The target was FliJ, a flagellar export protein from an unclassified alphaproteobacterium. The site lay along two of its helices, where hydrophobic and charged side chains sit close together.

Target sequence, possibly one domain of the protein: MSMSQSRLRQHRWELDERRRFLAGLEALAARLRRDAQRLHWEIEEETGAGRSEQKTGVVYPIFVEPLLERRKKLERSIADIEAQIIEARETVATAEQELTLHEAAWANRGKGNAAAARRLRR

Starting binder, a 93-residue minibinder: DLEEARERAEAVIESDADPEDKLAGYIQLIRVARLEPDKEAAEEVMKEAVDFLDRNPDVMLDYLQEGNGVKDPAFVALASFLFEQEAKRARRR

Co-folded model of the target and the binder:
């Protein structure tokens, strides 16, 4: 079954949508990793890694526990997004391969006809 | 009806609703905007959503923990726009 020009444009549009979705996931992961870095320093500051006598001796579990819970949530979300990124990359790669094959088939059909037409002229 | 969906989402955003419900409202506005040809209006909605997220830093994480955001193209589009806005801010100042 030959692919029409309009189906080729539809495949390109779908590929562009999958690429945009992947880029969005990558952007979200990057933002959450920056949030994790900021949260890491906030936890370090509250646990007194650089000011041991004040933070070590104060109600450490009470003030830090919400930050630790937020870190767990953030790590879980990052892992989920990374799994989705892997899946989205595979989907994009498959769509790119399929589109390349269909574009090549379409182009070869046109080249065959053009070559035949040139031979008949003259 | 896209206008009814927009009006309901805007009503939630302007109400006393919890931040998570307001984020869902912004995501609904983005869904509507993605179905319409007016890209300037869509960008305005995304800018408003980013400003909301800046004022409510925990709400995005809480929304993700409900298990829906990663597969929702409207939410992912918002996240991509947020990253772009952060990059623009860094370049200007």
């Amino acid at each position: 079954m030959s692919m029409s020009q309009s189906r080729l444009r539809q495949h390109r549009w779908e590929l562009d949508e999958r690429r945009r979705f992947l880029a969005g996931l990558e952007a979200l992961a990057a933002r959450l990793r920056r949030d994790a870095q900021r949260l890491h320093w906030e936890i370090e500051e509250e646990t007194g890694a650089g000011r041991s006598e004040q933070k070590t001796g104060v109600v450490y579990p009470i003030f830090v526990e919400p930050l630790l819970e937020r870190r767990k949530k953030l790590e879980r979300s990052i892992a989920d997004i990374e799994a989705q990124i892997i899946e989205a990359r595979e989907t994009v790669a498959t769509a790119e391969q399929e589109l390349t094959l269909h574009e090549a088939a379409w182009a070869n059909r046109g080249k065959g006809n053009a070559a035949a037409a040139r031979r008949l002229r003259r | 009806d896209l206008e009814e969906a927009r009006e309901r989402a805007e009503a939630v955003i302007e109400s006393d609703a919890d931040p998570e419900d307001k984020l869902a409202g912004y995501i609904q506005l983005i869904r509507v905007a993605r179905l319409e040809p007016d890209k300037e209006a869509a960008e305005e909605v995304m800018k408003e959503a980013v400003d909301f997220l800046d004022r409510n830093p925990d709400v995005m994480l809480d929304y993700l923990q409900e298990g829906n955001g990663v597969k929702d193209p409207a939410f992912v589009a918002l996240a991509s726009f947020l990253f772009e806005q952060e990059a623009k801010r860094a370049r200007r100042r």

All structures here were computed, and the effect of each mutation was inferred from the predicted interface rather than measured. The starting binder, which had no reliably modelled position on the target, served as the first lead.

Once D58E was introduced, the binder was predicted to bind neither more nor less tightly. The mutation lengthened an acidic side chain in the binder's helix 4, but neither version docked convincingly, so there were no contacts to compare.

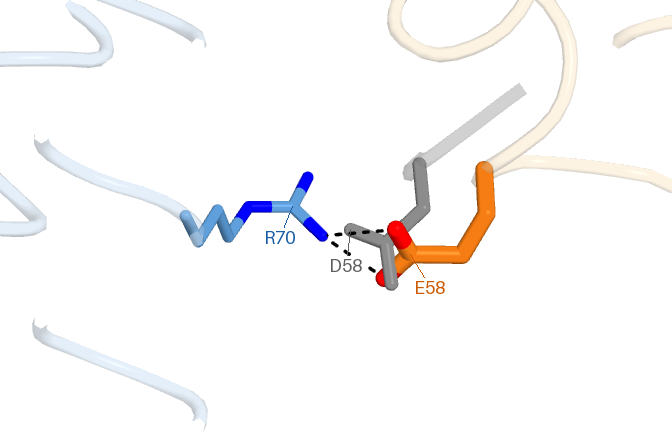
D58E near target Arg70, with the old side chain gray, the new one orange and target residues blue, as in all the close-ups. Throughout, dashed lines are the polar contacts of just the one model drawn; the description keeps to bonds found in a majority of the models.

It seemed that S80Y left predicted affinity higher. With tyrosine at this helix 5 position, the binder found a defined pose, the ring resting against target Arg20, Ala23 and Gly24. Alanine and glycine leave a helix surface open, which a broad ring can probably cover better than serine can. This mutant became the current lead.

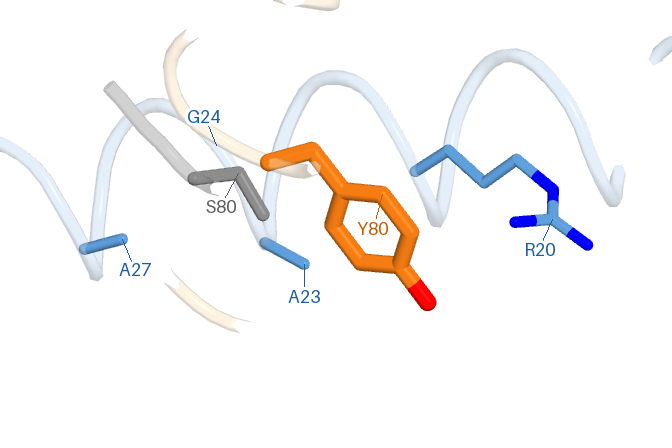
S80Y with target Arg20, Ala23, Gly24 and Ala27.

Swapped into the current lead, Q65D boosted modelled binding. In helix 4, glutamine had hydrogen-bonded to target Ser77 and the backbone of Lys73. Aspartate gave up those bonds, stayed packed against Lys73 and formed a salt bridge with target Arg76, plausibly a better match for this basic patch. Binder Leu64 also replaced Met60 against target Leu28, and binder Lys71 reached target Gln84. The mutation was kept.

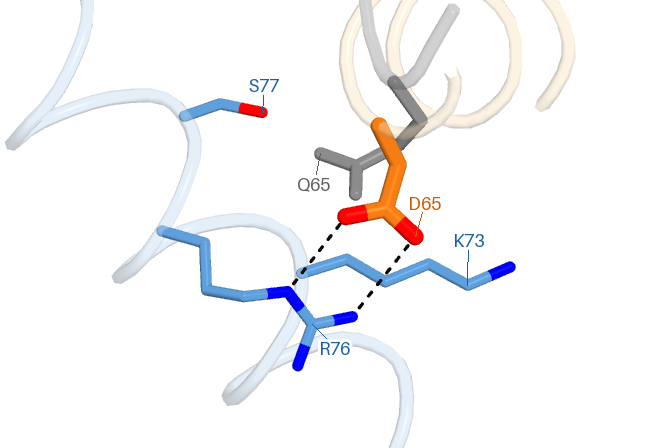
Q65D with target Lys73, Arg76 and Ser77.

M60Y against the current lead gave a large advantage in predicted binding to the lead. Met60, in helix 4, had only grazed target Leu28 and Arg31, yet the mutant had no dependable pose. A rigid ring may not have fitted where a flexible chain did.

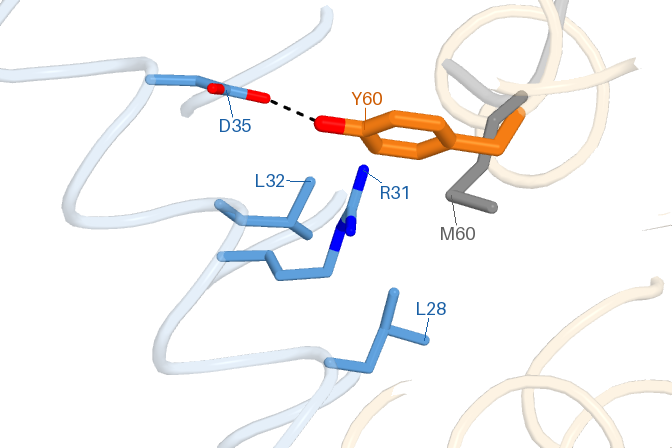
M60Y with target Leu28, Arg31, Leu32 and Asp35.

With F75M, the binder likely ranked below the current lead. Phe75, in helix 5, had leaned on target Leu28, whereas methionine made no lasting contact with the target. Preserving hydrophobicity was apparently not enough without the ring's shape.

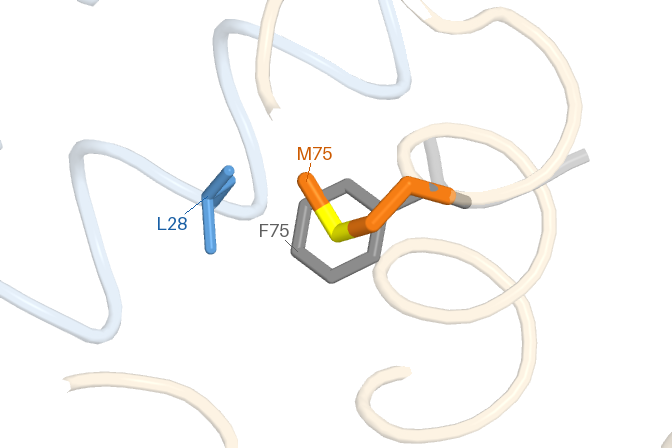
F75M with target Leu28.

Once D65E was introduced, the binder became a weaker one in the model. Glutamate retained both the packing on target Lys73 and the salt bridge with Arg76, but binder Leu82 lost touch with target Arg31. Since aspartate had now outdone both glutamine and glutamate, a short side chain may have let the helices sit together better.

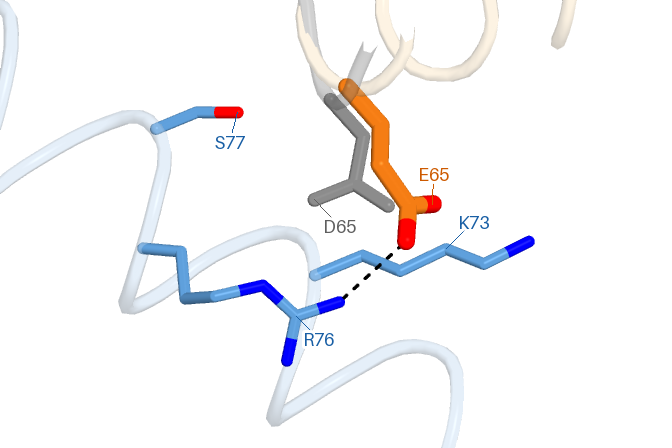
D65E with target Lys73, Arg76 and Ser77.

V70I appeared to leave computed affinity about where it was. In the loop between binder helices 4 and 5, valine had packed against target Ile81 and Gln84. Isoleucine also reached target Asp80, but the extra contact brought no clear benefit, and valine stayed.

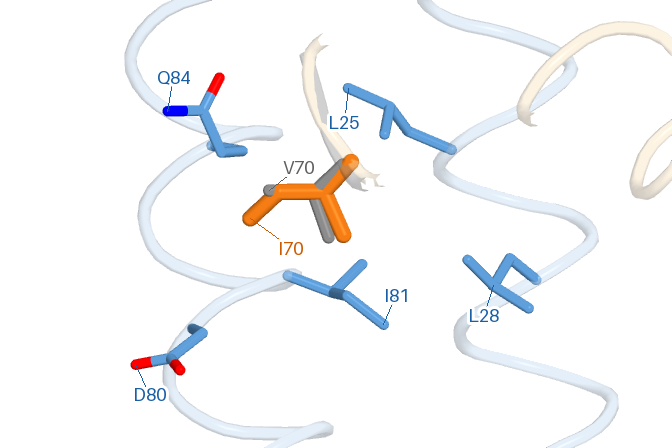
V70I with target Leu25, Leu28, Asp80, Ile81 and Gln84.

Placed in the current lead, A79K impaired predicted binding. Ala79, in helix 5, had sat against target Leu28. Lysine held no stable contact, and the binder adopted a different pose, probably because a charge was poorly suited to that hydrophobic spot.

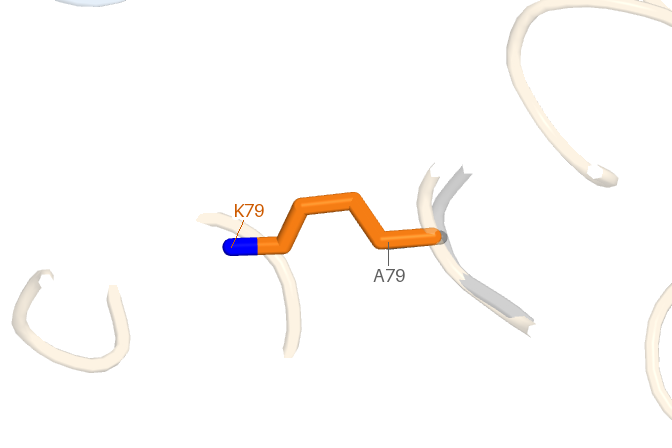
A79K, with the earlier binder overlaid on the mutant's pose and no target residue near enough to draw.

Between L61M and the current lead, modelled binding favored the lead. Leu61, in helix 4, had packed against target Arg70, Lys73 and Leu74, of which methionine kept only Leu74. Helix 5 contacts shifted too: binder Phe83 gained target Leu28 and Arg31, while binder Phe75, Leu82 and Glu86 lost target Leu28, Arg31 and Arg34, respectively. Branched leucine seemed better at covering the aliphatic stems of the basic residues.

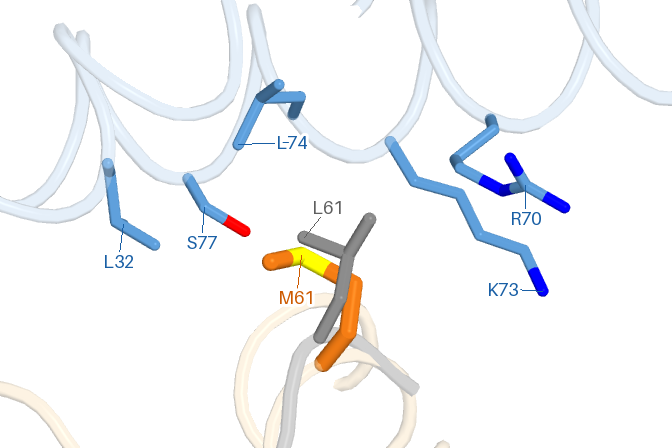
L61M with target Leu32, Arg70, Lys73, Leu74 and Ser77.

With D72R, the binder was expected to rank far below the current lead. Asp72, a loop residue, had made only marginal contact with target Phe21, so contacts did not explain why the mutant failed to dock reliably. An aspartate just before a helix often caps it, and this one may have done so for helix 5.

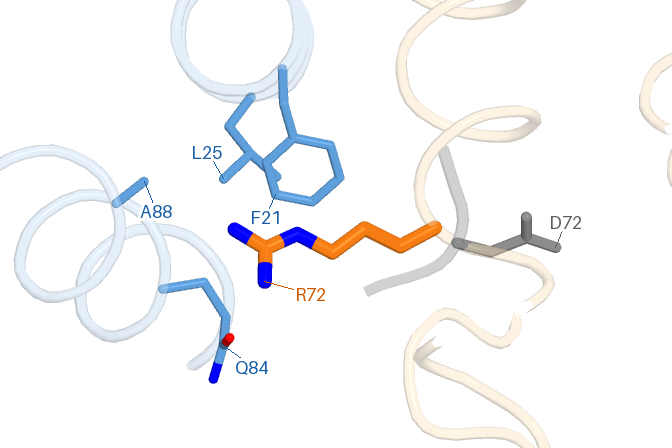
D72R overlaid on the lead's pose, with target Phe21, Leu25, Gln84 and Ala88.

Once L61Q was introduced, the binder was predicted to hold less tightly. Glutamine touched target Leu74 and hydrogen-bonded to Ser77, but no longer packed against Arg70 or Lys73. Binder Asp62 and Asp65 lost their salt bridges to target Lys73 and Arg76, and binder Leu64 left target Leu28. Neither the hydrogen bond nor new packing by binder Phe83 appeared to compensate.

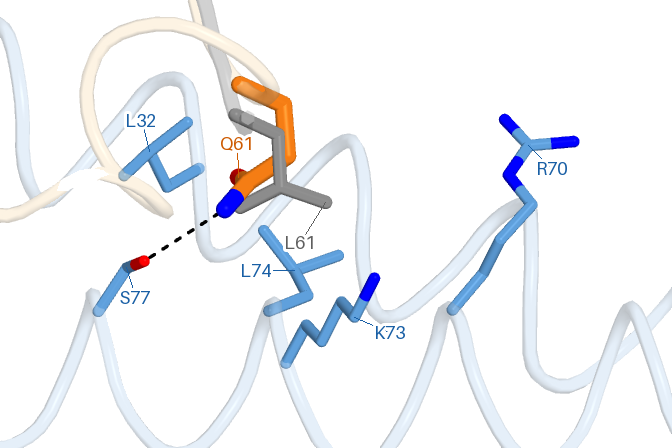
L61Q with target Leu32, Arg70, Lys73, Leu74 and Ser77.

K71E/L82F/E86M seemed to leave predicted affinity far lower, and no trustworthy pose remained. In the lead, the binder's loop residue Lys71 had touched target Gln84, while in helix 5 Leu82 had packed on target Arg31 and Glu86 had formed salt bridges with target Arg31 and Arg34. Because the three changed together, none could be singled out.

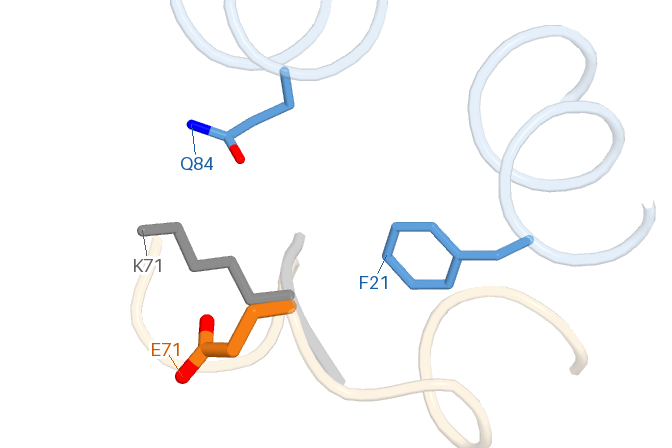
K71E from the triple mutant, overlaid on the lead's pose, with target Phe21 and Gln84.

Swapped into the current lead, D72I severely impaired computed binding, leaving the pose uncertain. A hydrophobic residue thus fared as poorly as a basic one, despite the nearby target Phe21. That pointed to the loss of aspartate itself, perhaps as a support for the binder's loop.

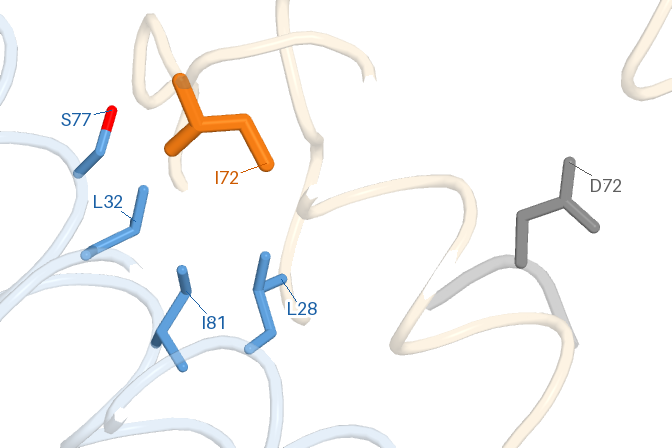
D72I overlaid on the lead's pose, with target Leu28, Leu32, Ser77 and Ile81.

L61V against the current lead gave the predicted advantage to the lead. The shorter valine still met target Lys73 and Leu74 but fell short of Arg70. All three replacements for binder Leu61 had lost that contact, suggesting that leucine's reach and shape both mattered.

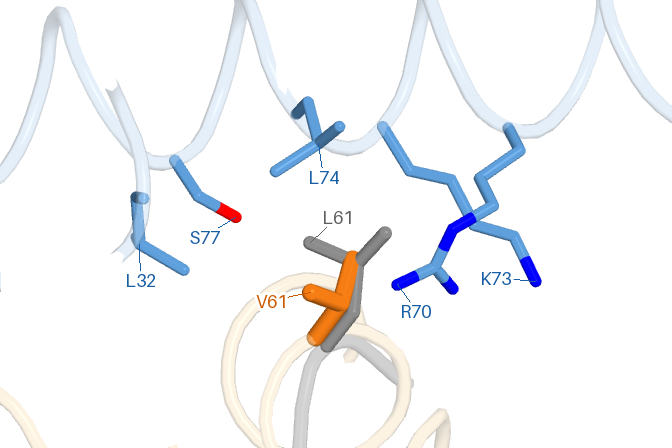
L61V with target Leu32, Arg70, Lys73, Leu74 and Ser77.

With A79M, the binder likely ranked above the current lead. Methionine kept alanine's contact with target Leu28 and presumably offered more nonpolar surface, without lysine's charge. Binder Phe83 gained target Leu28 and Arg31, while binder Phe75 and Leu82 lost their contacts and Glu86 lost its bridge to target Arg34. The same rearrangement had accompanied the weaker L61M, so it was unlikely to explain the gain alone. This mutant took over as the current lead.

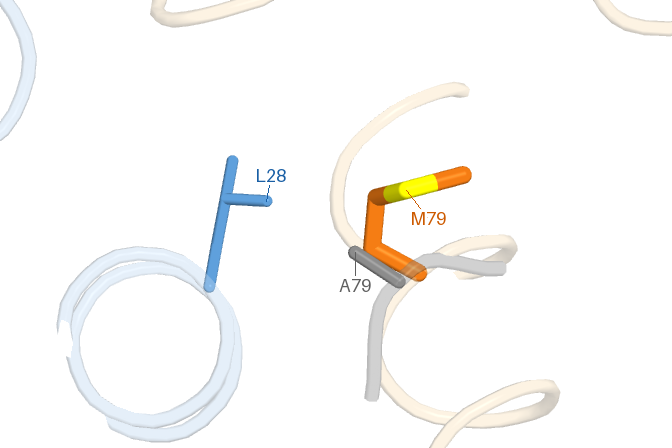
A79M with target Leu28.

Once Q85A was introduced, the binder became far weaker in the prediction. Neither glutamine nor alanine at this helix 5 position made a persistent contact with the target, and the contacts offered no explanation.

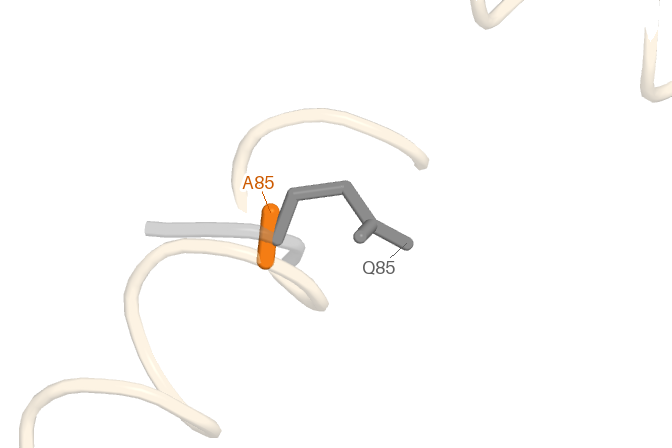
Q85A, with the earlier binder overlaid on the mutant's pose and no target residue near enough to draw.

It seemed that I27V/E66S/E86Q left modelled affinity higher. Binder positions 27, in helix 2, and 66, in helix 4, had no consistent target contact before or after. At position 86, a salt bridge with target Arg31 became a hydrogen bond. The gain could not be assigned to any one mutation, and all three were carried forward.

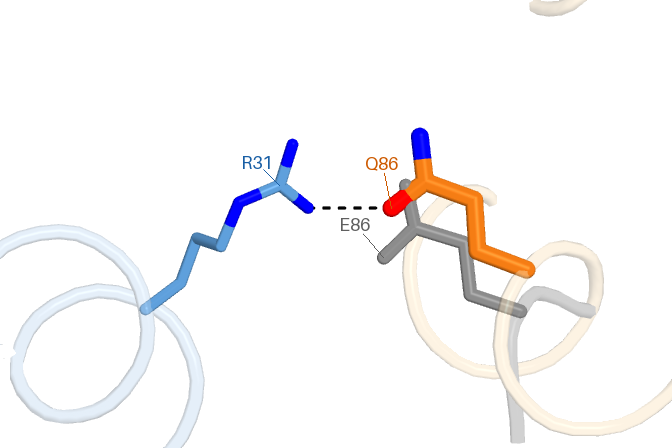
E86Q from the triple mutant, with target Arg31.

That mutant was the best design overall. It carried I27V/Q65D/E66S/A79M/S80Y/E86Q, had a confidently modelled interface and was predicted to bind far better than the start.

Final binder: DLEEARERAEAVIESDADPEDKLAGYVQLIRVARLEPDKEAAEEVMKEAVDFLDRNPDVMLDYLDSGNGVKDPAFVALMYFLFEQQAKRARRR

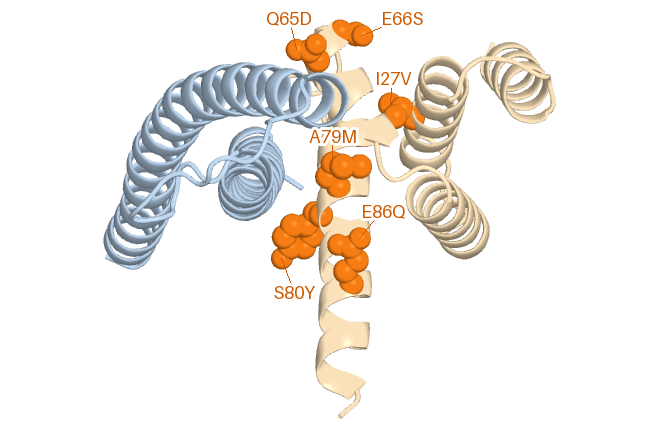
The final complex, with the target pale blue, the binder pale orange and side chains that differ from the start as orange spheres.

Taken together, the predictions favored nonpolar coverage of the target helix running from Phe21 to Arg31. Binder Tyr80 lay over target Gly24 and Ala27, binder Met79, Phe83 and Leu64 gathered around target Leu28, and binder Pro73 and Val76 met target Phe21. At the edges, binder Gln86 hydrogen-bonded to target Arg31, and binder Arg34 paired with target Glu17.

On the other target helix, the predictions favored leucine at binder position 61 against target Arg70, Lys73 and Leu74, and a short acidic side chain at 65 for target Arg76. Binder Asp58 and Asp62 added salt bridges to target Arg70 and Lys73, and either valine or isoleucine served at binder position 70, against target Ile81 and Gln84.

The models disfavored lysine at binder position 79, tyrosine at 60, methionine at 75 and every tested replacement for Leu61. They also favored keeping binder Asp72 and Gln85, whose replacement was costly even though they made little or no contact with the target.